# Nanobody mutations against a cyclic nucleotide-binding domain-containing protein

Target, a cyclic nucleotide-binding domain-containing protein from Micrococcales: MPPDLDLYWQNYDRTLATIRAERPSTFAGLKLILDRFEPPSSGDAFFPGGADDTLALALMSAGWSVDFEEADYLYTAVHPKSGAVIQHVEGDLYCLLEGTVPSATDSPRSH

Starting nanobody and initial reference (both chains numbered sequentially): QVQLQESGGGLVQAGGSLRLSCAVSGIDVSSAVIYWYRQAPGKQRELVAIILRSGVAAYADSAKGRFTISRDNTKNTVYLQMDNLKPEDTAVYYCNAFRRRTNYWGQGTQVTVSS

Structure prediction before any mutation:
Amino acid sequence: MPPDLDLYWQNYDRTLATIRAERPSTFAGLKLILDRFEPPSSGDAFFPGGADDTLALALMSAGWSVDFEEADYLYTAVHPKSGAVIQHVEGDLYCLLEGTVPSATDSPRSH
Amino acid sequence: QVQLQESGGGLVQAGGSLRLSCAVSGIDVSSAVIYWYRQAPGKQRELVAIILRSGVAAYADSAKGRFTISRDNTKNTVYLQMDNLKPEDTAVYYCNAFRRRTNYWGQGTQVTVSS
């Protein structure tokens, strides 16, 4: 239990750091990151609350506009560029609009 | 008591424009997140546009570039400006406010776009 708890919080922090660094702008992009930490049992994705650093703070850092209804456990987040819209309800996330990355000039790099 | 009342629907030719209004009473419209949904016959209700308390807006792909949501706090009203209308925009349009864990719905306004 205690060693697993330390790893749990390391992975929690890493998940938020990944969101800040990669700046996912669509629900699908966000879900890929969140599901590696904990897949949902209800809703479209999941991320637990109850810590000092939160998903809402990471989303704001990643360019999302967050509208809090009740603190950091009941809110709506919008990505202004992609148009993605999610609701967060006590850890569960619900995708209202998926969002798209508008770039017709975006070419994959040759590797 | 929070109440929402839509207006501005009607029959319009394809390529035309309509402006829907959602008059809000019982709360300041700026204190709620406002949504526009639509439902065509035989289809599920779908989100069209949202405006956050901050004024940040987002749109479904089917609406981007053609529809604009806006808010007039002095009239306590939210608008949906719909331009370049298409027959597939035919639906009943609903405004919805979410505040204090409660959804408030209007009665809807019919928009019909003829070819």
């Amino acid at each position: 239990m205690p060693p697993d708890l330390d790893l749990y919080w390391q992975n929690y922090d890493r998940t938020l750091a990944t969101i800040r660094a990669e700046r996912p702008s669509t629900f699908a992009g966000l879900k890929l990151i969140l599901d590696r930490f904990e897949p949902p049992s209800s809703g479209d994705a999941f991320f637990p609350g109850g810590a000092d650093d939160t998903l809402a703070l990471a989303l704001m850092s990643a360019g999302w506009s967050v509208d809090f209804e009740e603190a950091d456990y009941l809110y709506t987040a919008v990505h202004p560029k992609s148009g993605a819209v999610i609701q967060h309800v006590e850890g569960d996330l619900y995708c209202l609009l998926e969002g798209t990355v508008p770039s017709a000039t975006d070419s994959p790099r040759s590797h | 008591q929070v109440q929402l009342q839509e207006s501005g629907g009607g029959l319009v030719q394809a390529g035309g424009s309509l402006r829907l209004s959602c008059a809000v009473s019982g709360i300041d419209v700026s204190s709620a997140v406002i949504y526009w949904y639509r439902q065509a016959p035989g289809k599920q209700r779908e989100l069209v546009a949202i405006i956050l308390r901050s004024g940040v807006a987002a749109y479904a792909d089917s609406a981007k570039g053609r529809f604009t949501i806006s808010r007039d706090n002095t009239k306590n009203t939210v608008y949906l400006q719909m331009d370049n209308l298409k027959p597939e925009d035919t639906a009943v349009y609903y405004c919805n406010a979410f505040r204090r864990r409660t959804n408030y719905w209007g009665q809807g306004t019919q928009v019909t776009v003829s070819s």

All structures and effects described here are computed predictions, not binding measurements.

## I50L and R100P

Mutating I to L at position 50 (CDR2) and R to P at position 100 (CDR3) is predicted to be strongly deleterious. L50 still rests on target V85. P100 touches target E69 and L74 but loses the backbone hydrogen bond to E69, plausibly because proline has no amide hydrogen. Binder R101 also loses its salt bridge to target E90 and its packing on E70 and L74.

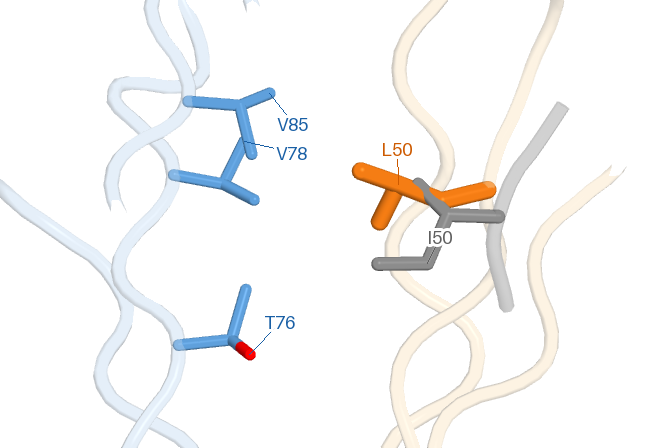
I50L near target T76, V78 and V85, with the old side chain gray, the new one orange and target residues blue. Each close-up shows one of several predicted models, with close polar atoms joined by dashes; a bond that most other predictions lack is treated as absent in the text.

## R53P, F98K and R101K

With R to P at position 53 (CDR2), F to K at 98 and R to K at 101 (both CDR3), the modelled interaction gets weaker. P53 gives up the salt bridges to target D67 and E69 and the backbone hydrogen bond to D67. K98 still contacts E69, while K101 keeps target L74 but bridges neither E70 nor E90. Binder R100 loses its hydrogen bond too, so lost polar pairing is a likely cause.

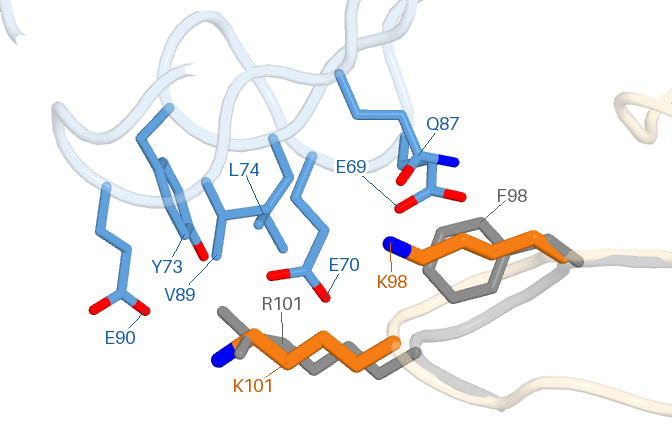
R101K and F98K near target E69, E70, L74 and E90.

## L52N, A57M and A58F

Three CDR2 mutations, L to N at position 52, A to M at 57 and A to F at 58, are predicted to be highly deleterious. No reliable binding mode emerges. In the reference, L52 lies against target S65, D67, T76 and V78, A57 grazes V78, and A58 sits on G83. Lost hydrophobic packing or added bulk could be responsible.

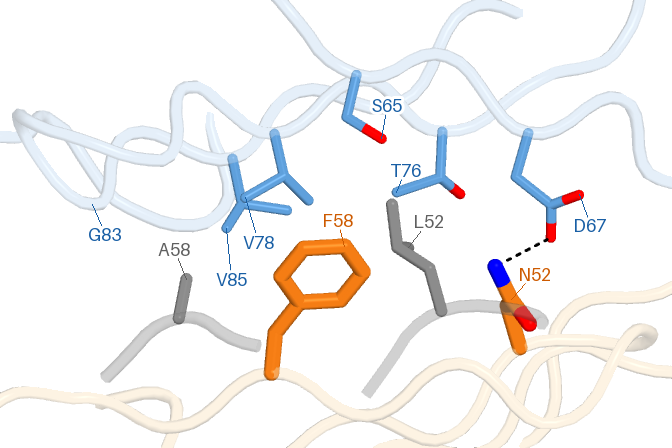
L52N and A58F near target S65, D67, V78 and G83.

## L52Y and R99I

The modelled interaction gets much weaker with L to Y at position 52 and R to I at 99 (CDR3). The nanobody's placement becomes uncertain. R99 only brushes target E69, so suspicion falls more on tyrosine, which may not fit leucine's site.

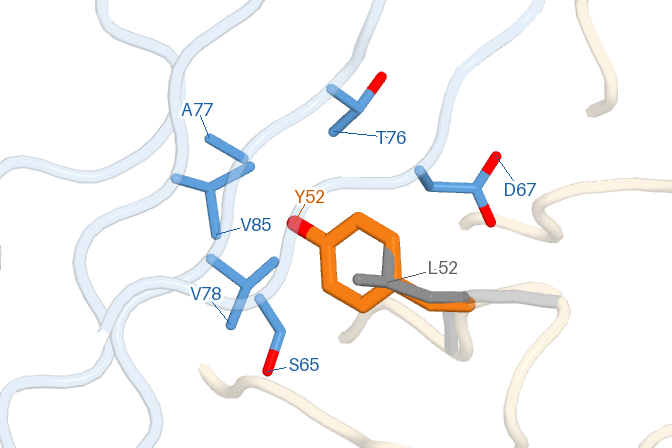
L52Y, overlaid on the reference pose, near target S65, D67, T76 and V78.

## L52Y and R100Y

Pairing L to Y at position 52 with R to Y at 100 is also predicted to be strongly deleterious. Placement is again unreliable. R100 bonds to target E69 through its backbone, which tyrosine could also do, making the recurring Y52 the likelier problem.

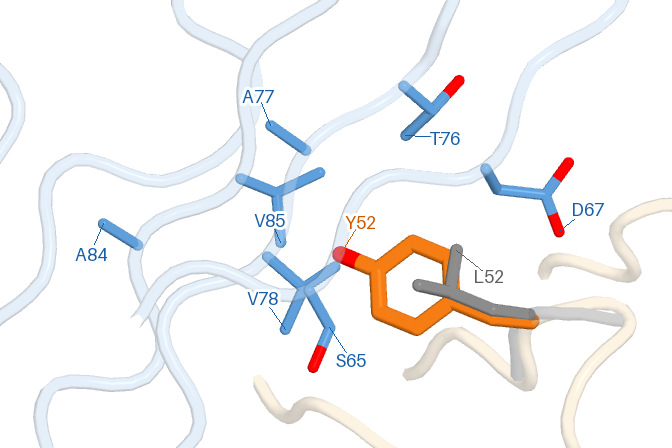
L52Y, superimposed on the reference pose, near target D67, T76, V78 and V85.

## I34N, L52P and A57I

Changing I to N at position 34 (CDR1), L to P at 52 and A to I at 57 greatly weakens the modelled interaction. No dependable complex is predicted. I34 has no stable target contact and may support the fold, while proline could distort CDR2 and remove leucine's packing.

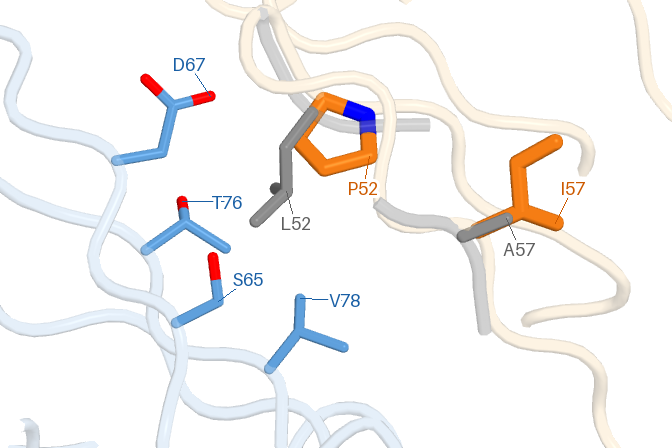
L52P and A57I near target S65, D67, T76 and V78.

## A58W

On its own, A to W at position 58 is predicted to be highly deleterious. The binding mode becomes undefined. Alanine lies against target G83, and this close approach to the backbone probably leaves no room for an indole ring.

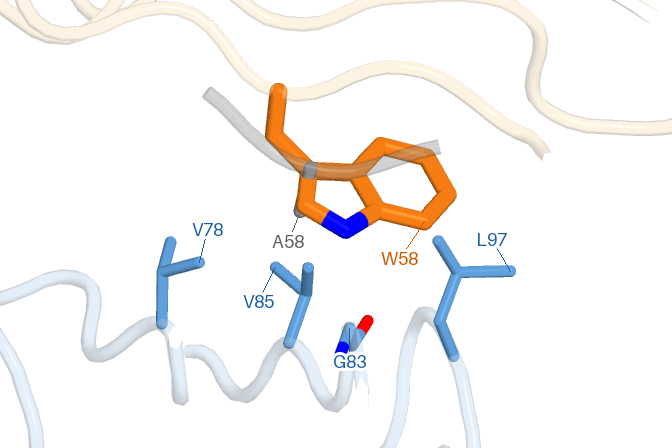
A58W near target V78, G83, V85 and L97.

## I50D

The single mutation I to D at position 50 makes the modelled interaction far weaker. The nanobody finds no convincing position. Aspartate replaces a hydrophobic contact with target V85 by a charge, probably costly to bury on this acidic target.

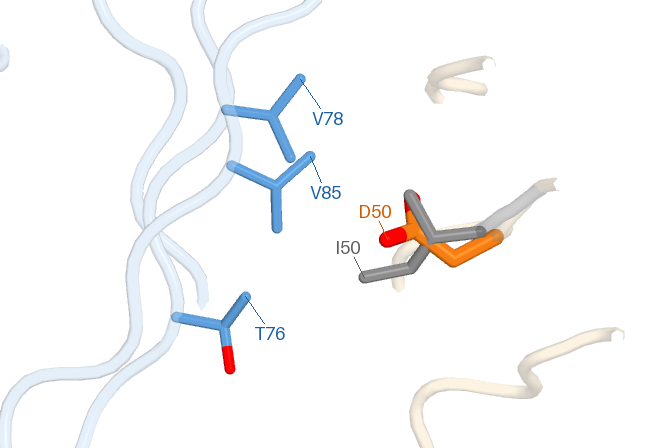
I50D, overlaid on the reference pose, near target T76, V78 and V85.

## V33I, L52F and S54I

Combining V to I at position 33 (CDR1), L to F at 52 and S to I at 54 (CDR2) is predicted to be strongly deleterious. All three original residues touch target D67, S54 only faintly. With no trustworthy pose the cause is unresolved, though another ring at 52 suggests crowding.

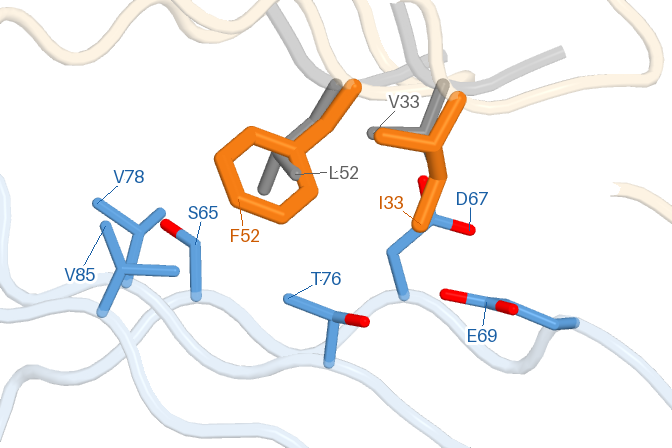
L52F and V33I near target S65, D67, T76 and V78.

## S54N

S to N at position 54 is predicted to be beneficial. Serine scarcely reaches target D67, whereas asparagine hydrogen-bonds to target S65, probably thanks to its longer polar side chain. This variant becomes the reference.

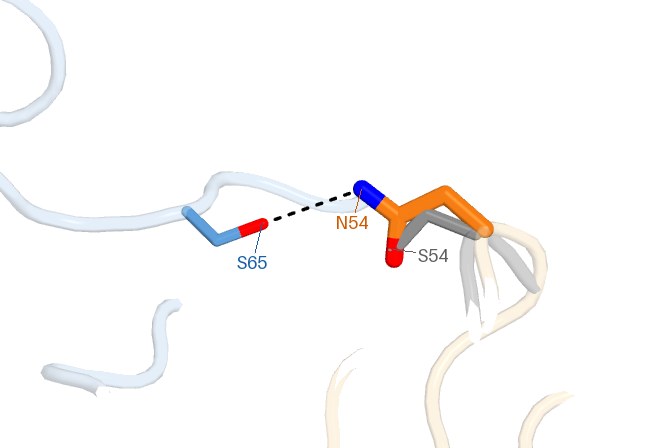
S54N beside target S65.

## V56H and A58H

With V to H at position 56 (CDR2) and A to H at 58, the modelled interaction gets much weaker. No reliable pose remains. V56 packs against target S65 and V78, and A58 against G83. Polar rings may be too large for these sites, and the reference stays unchanged.

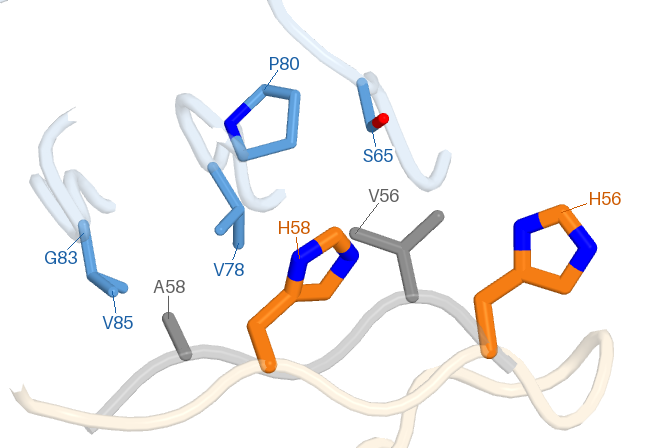
A58H and V56H near target S65, V78 and G83.

## V33I and R100H

The modelled interaction gets stronger with V to I at position 33 and R to H at 100. V33 only grazes target D67 in the current reference, while I33, one carbon larger, packs against it. H100 preserves the backbone hydrogen bond to target E69. The added packing may help, though neither mutation is tested alone. Both join N54 in the reference.

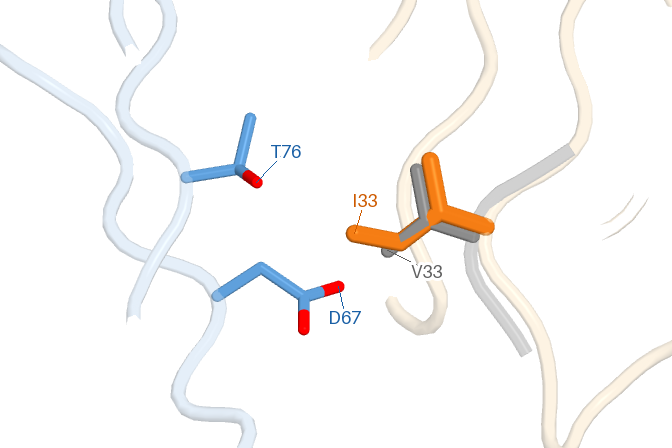
V33I near target D67 and T76.

## L52I, H100Y and R101N

Together, L to I at position 52, H to Y at 100 and R to N at 101 are predicted to be beneficial. I52 retains target D67 and V78 but drops S65 and T76. Y100 and N101 keep their backbone hydrogen bonds to target E69, and N101 still packs against L74, although the salt bridges to E70 and E90 disappear. These contacts do not explain the gain. All three mutations enter the reference.

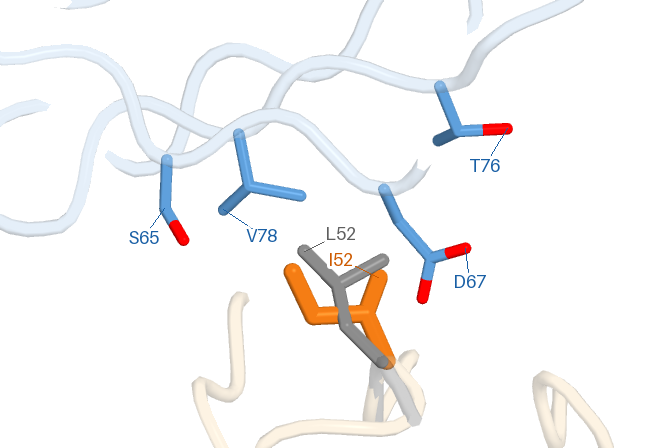
L52I near target S65, D67, T76 and V78.

## N54H and A57W

Mutating N to H at position 54 and A to W at 57 is predicted to be highly deleterious. The binding mode is uncertain. Histidine may not reproduce asparagine's hydrogen bond to target S65, and tryptophan adds considerable bulk where alanine just brushes target V78.

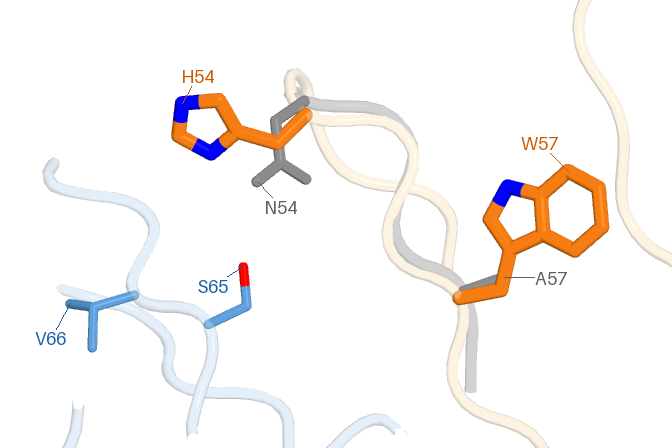
N54H and A57W, overlaid on the reference pose, near target S65 and V66.

## I50W and N54Y

I to W at position 50 with N to Y at 54 leaves the modelled interaction far weaker. No dependable placement is found. Tryptophan may overfill the space against target V85, and tyrosine replaces the amide residue that bonds to S65.

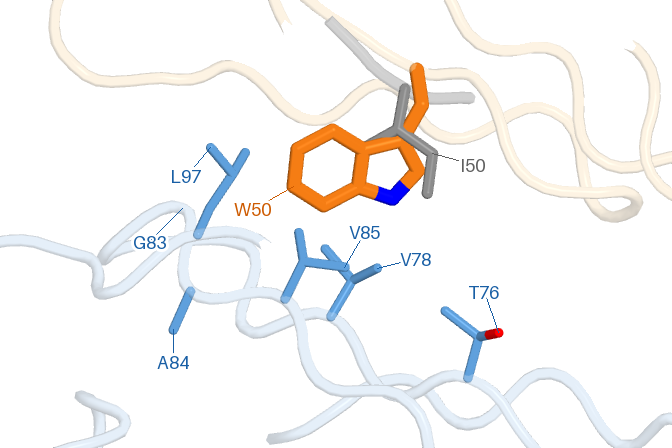
I50W, superimposed on the reference pose, near target T76, V78 and V85.

## I52N and R99H

The variant with I to N at position 52 and R to H at 99 is predicted to be strongly deleterious. N52 gains a hydrogen bond to target S65 and still touches D67, but loses V78. H99, like arginine, hardly contacts target E69. The new bond apparently cannot replace hydrophobic packing on V78.

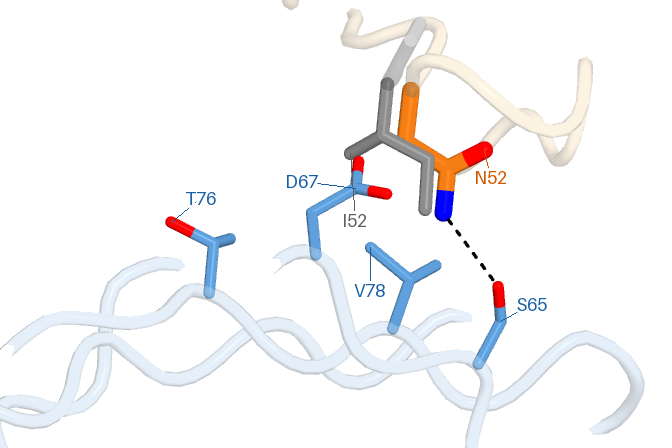
I52N near target S65, D67, T76 and V78.

## Final design

The best design carries V33I, L52I, S54N, R100Y and R101N. Its modelled interaction is much stronger than the starting nanobody's, and its interface is predicted with confidence.

Final sequence: QVQLQESGGGLVQAGGSLRLSCAVSGIDVSSAIIYWYRQAPGKQRELVAIIIRNGVAAYADSAKGRFTISRDNTKNTVYLQMDNLKPEDTAVYYCNAFRYNTNYWGQGTQVTVSS

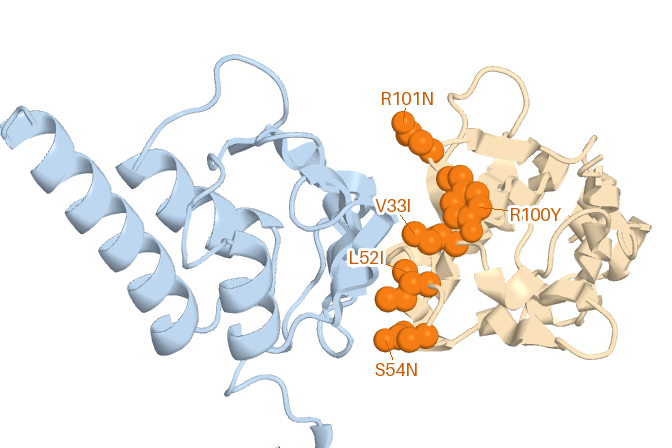
The final complex, with the target pale blue, the nanobody pale orange and side chains that differ from the start as orange spheres.

## What the target wants

The predictions favor compact nonpolar side chains on the target's strand surface: binder I50 on V85, I52 and V56 on V78, A58 on G83 and I33 on D67. Binder framework residues extend the interface, with L47 against target L97 and K64 hydrogen-bonding to S82 and T100.

Among polar contacts, they favor binder N54 bonding to target S65 and retain R53 pairing with D67 and E69. Binder F98 packs against E69, and positions 100 and 101 bond to it through their backbones, so neither needs arginine.

The clearest things to avoid are a charge like aspartate at binder position 50 and bulk like tryptophan at 58. Aromatic or polar residues at 52, larger residues at 54, 56 and 57, and proline at 52, 53 or 100 also look unfavorable, but that evidence comes only from combined mutations.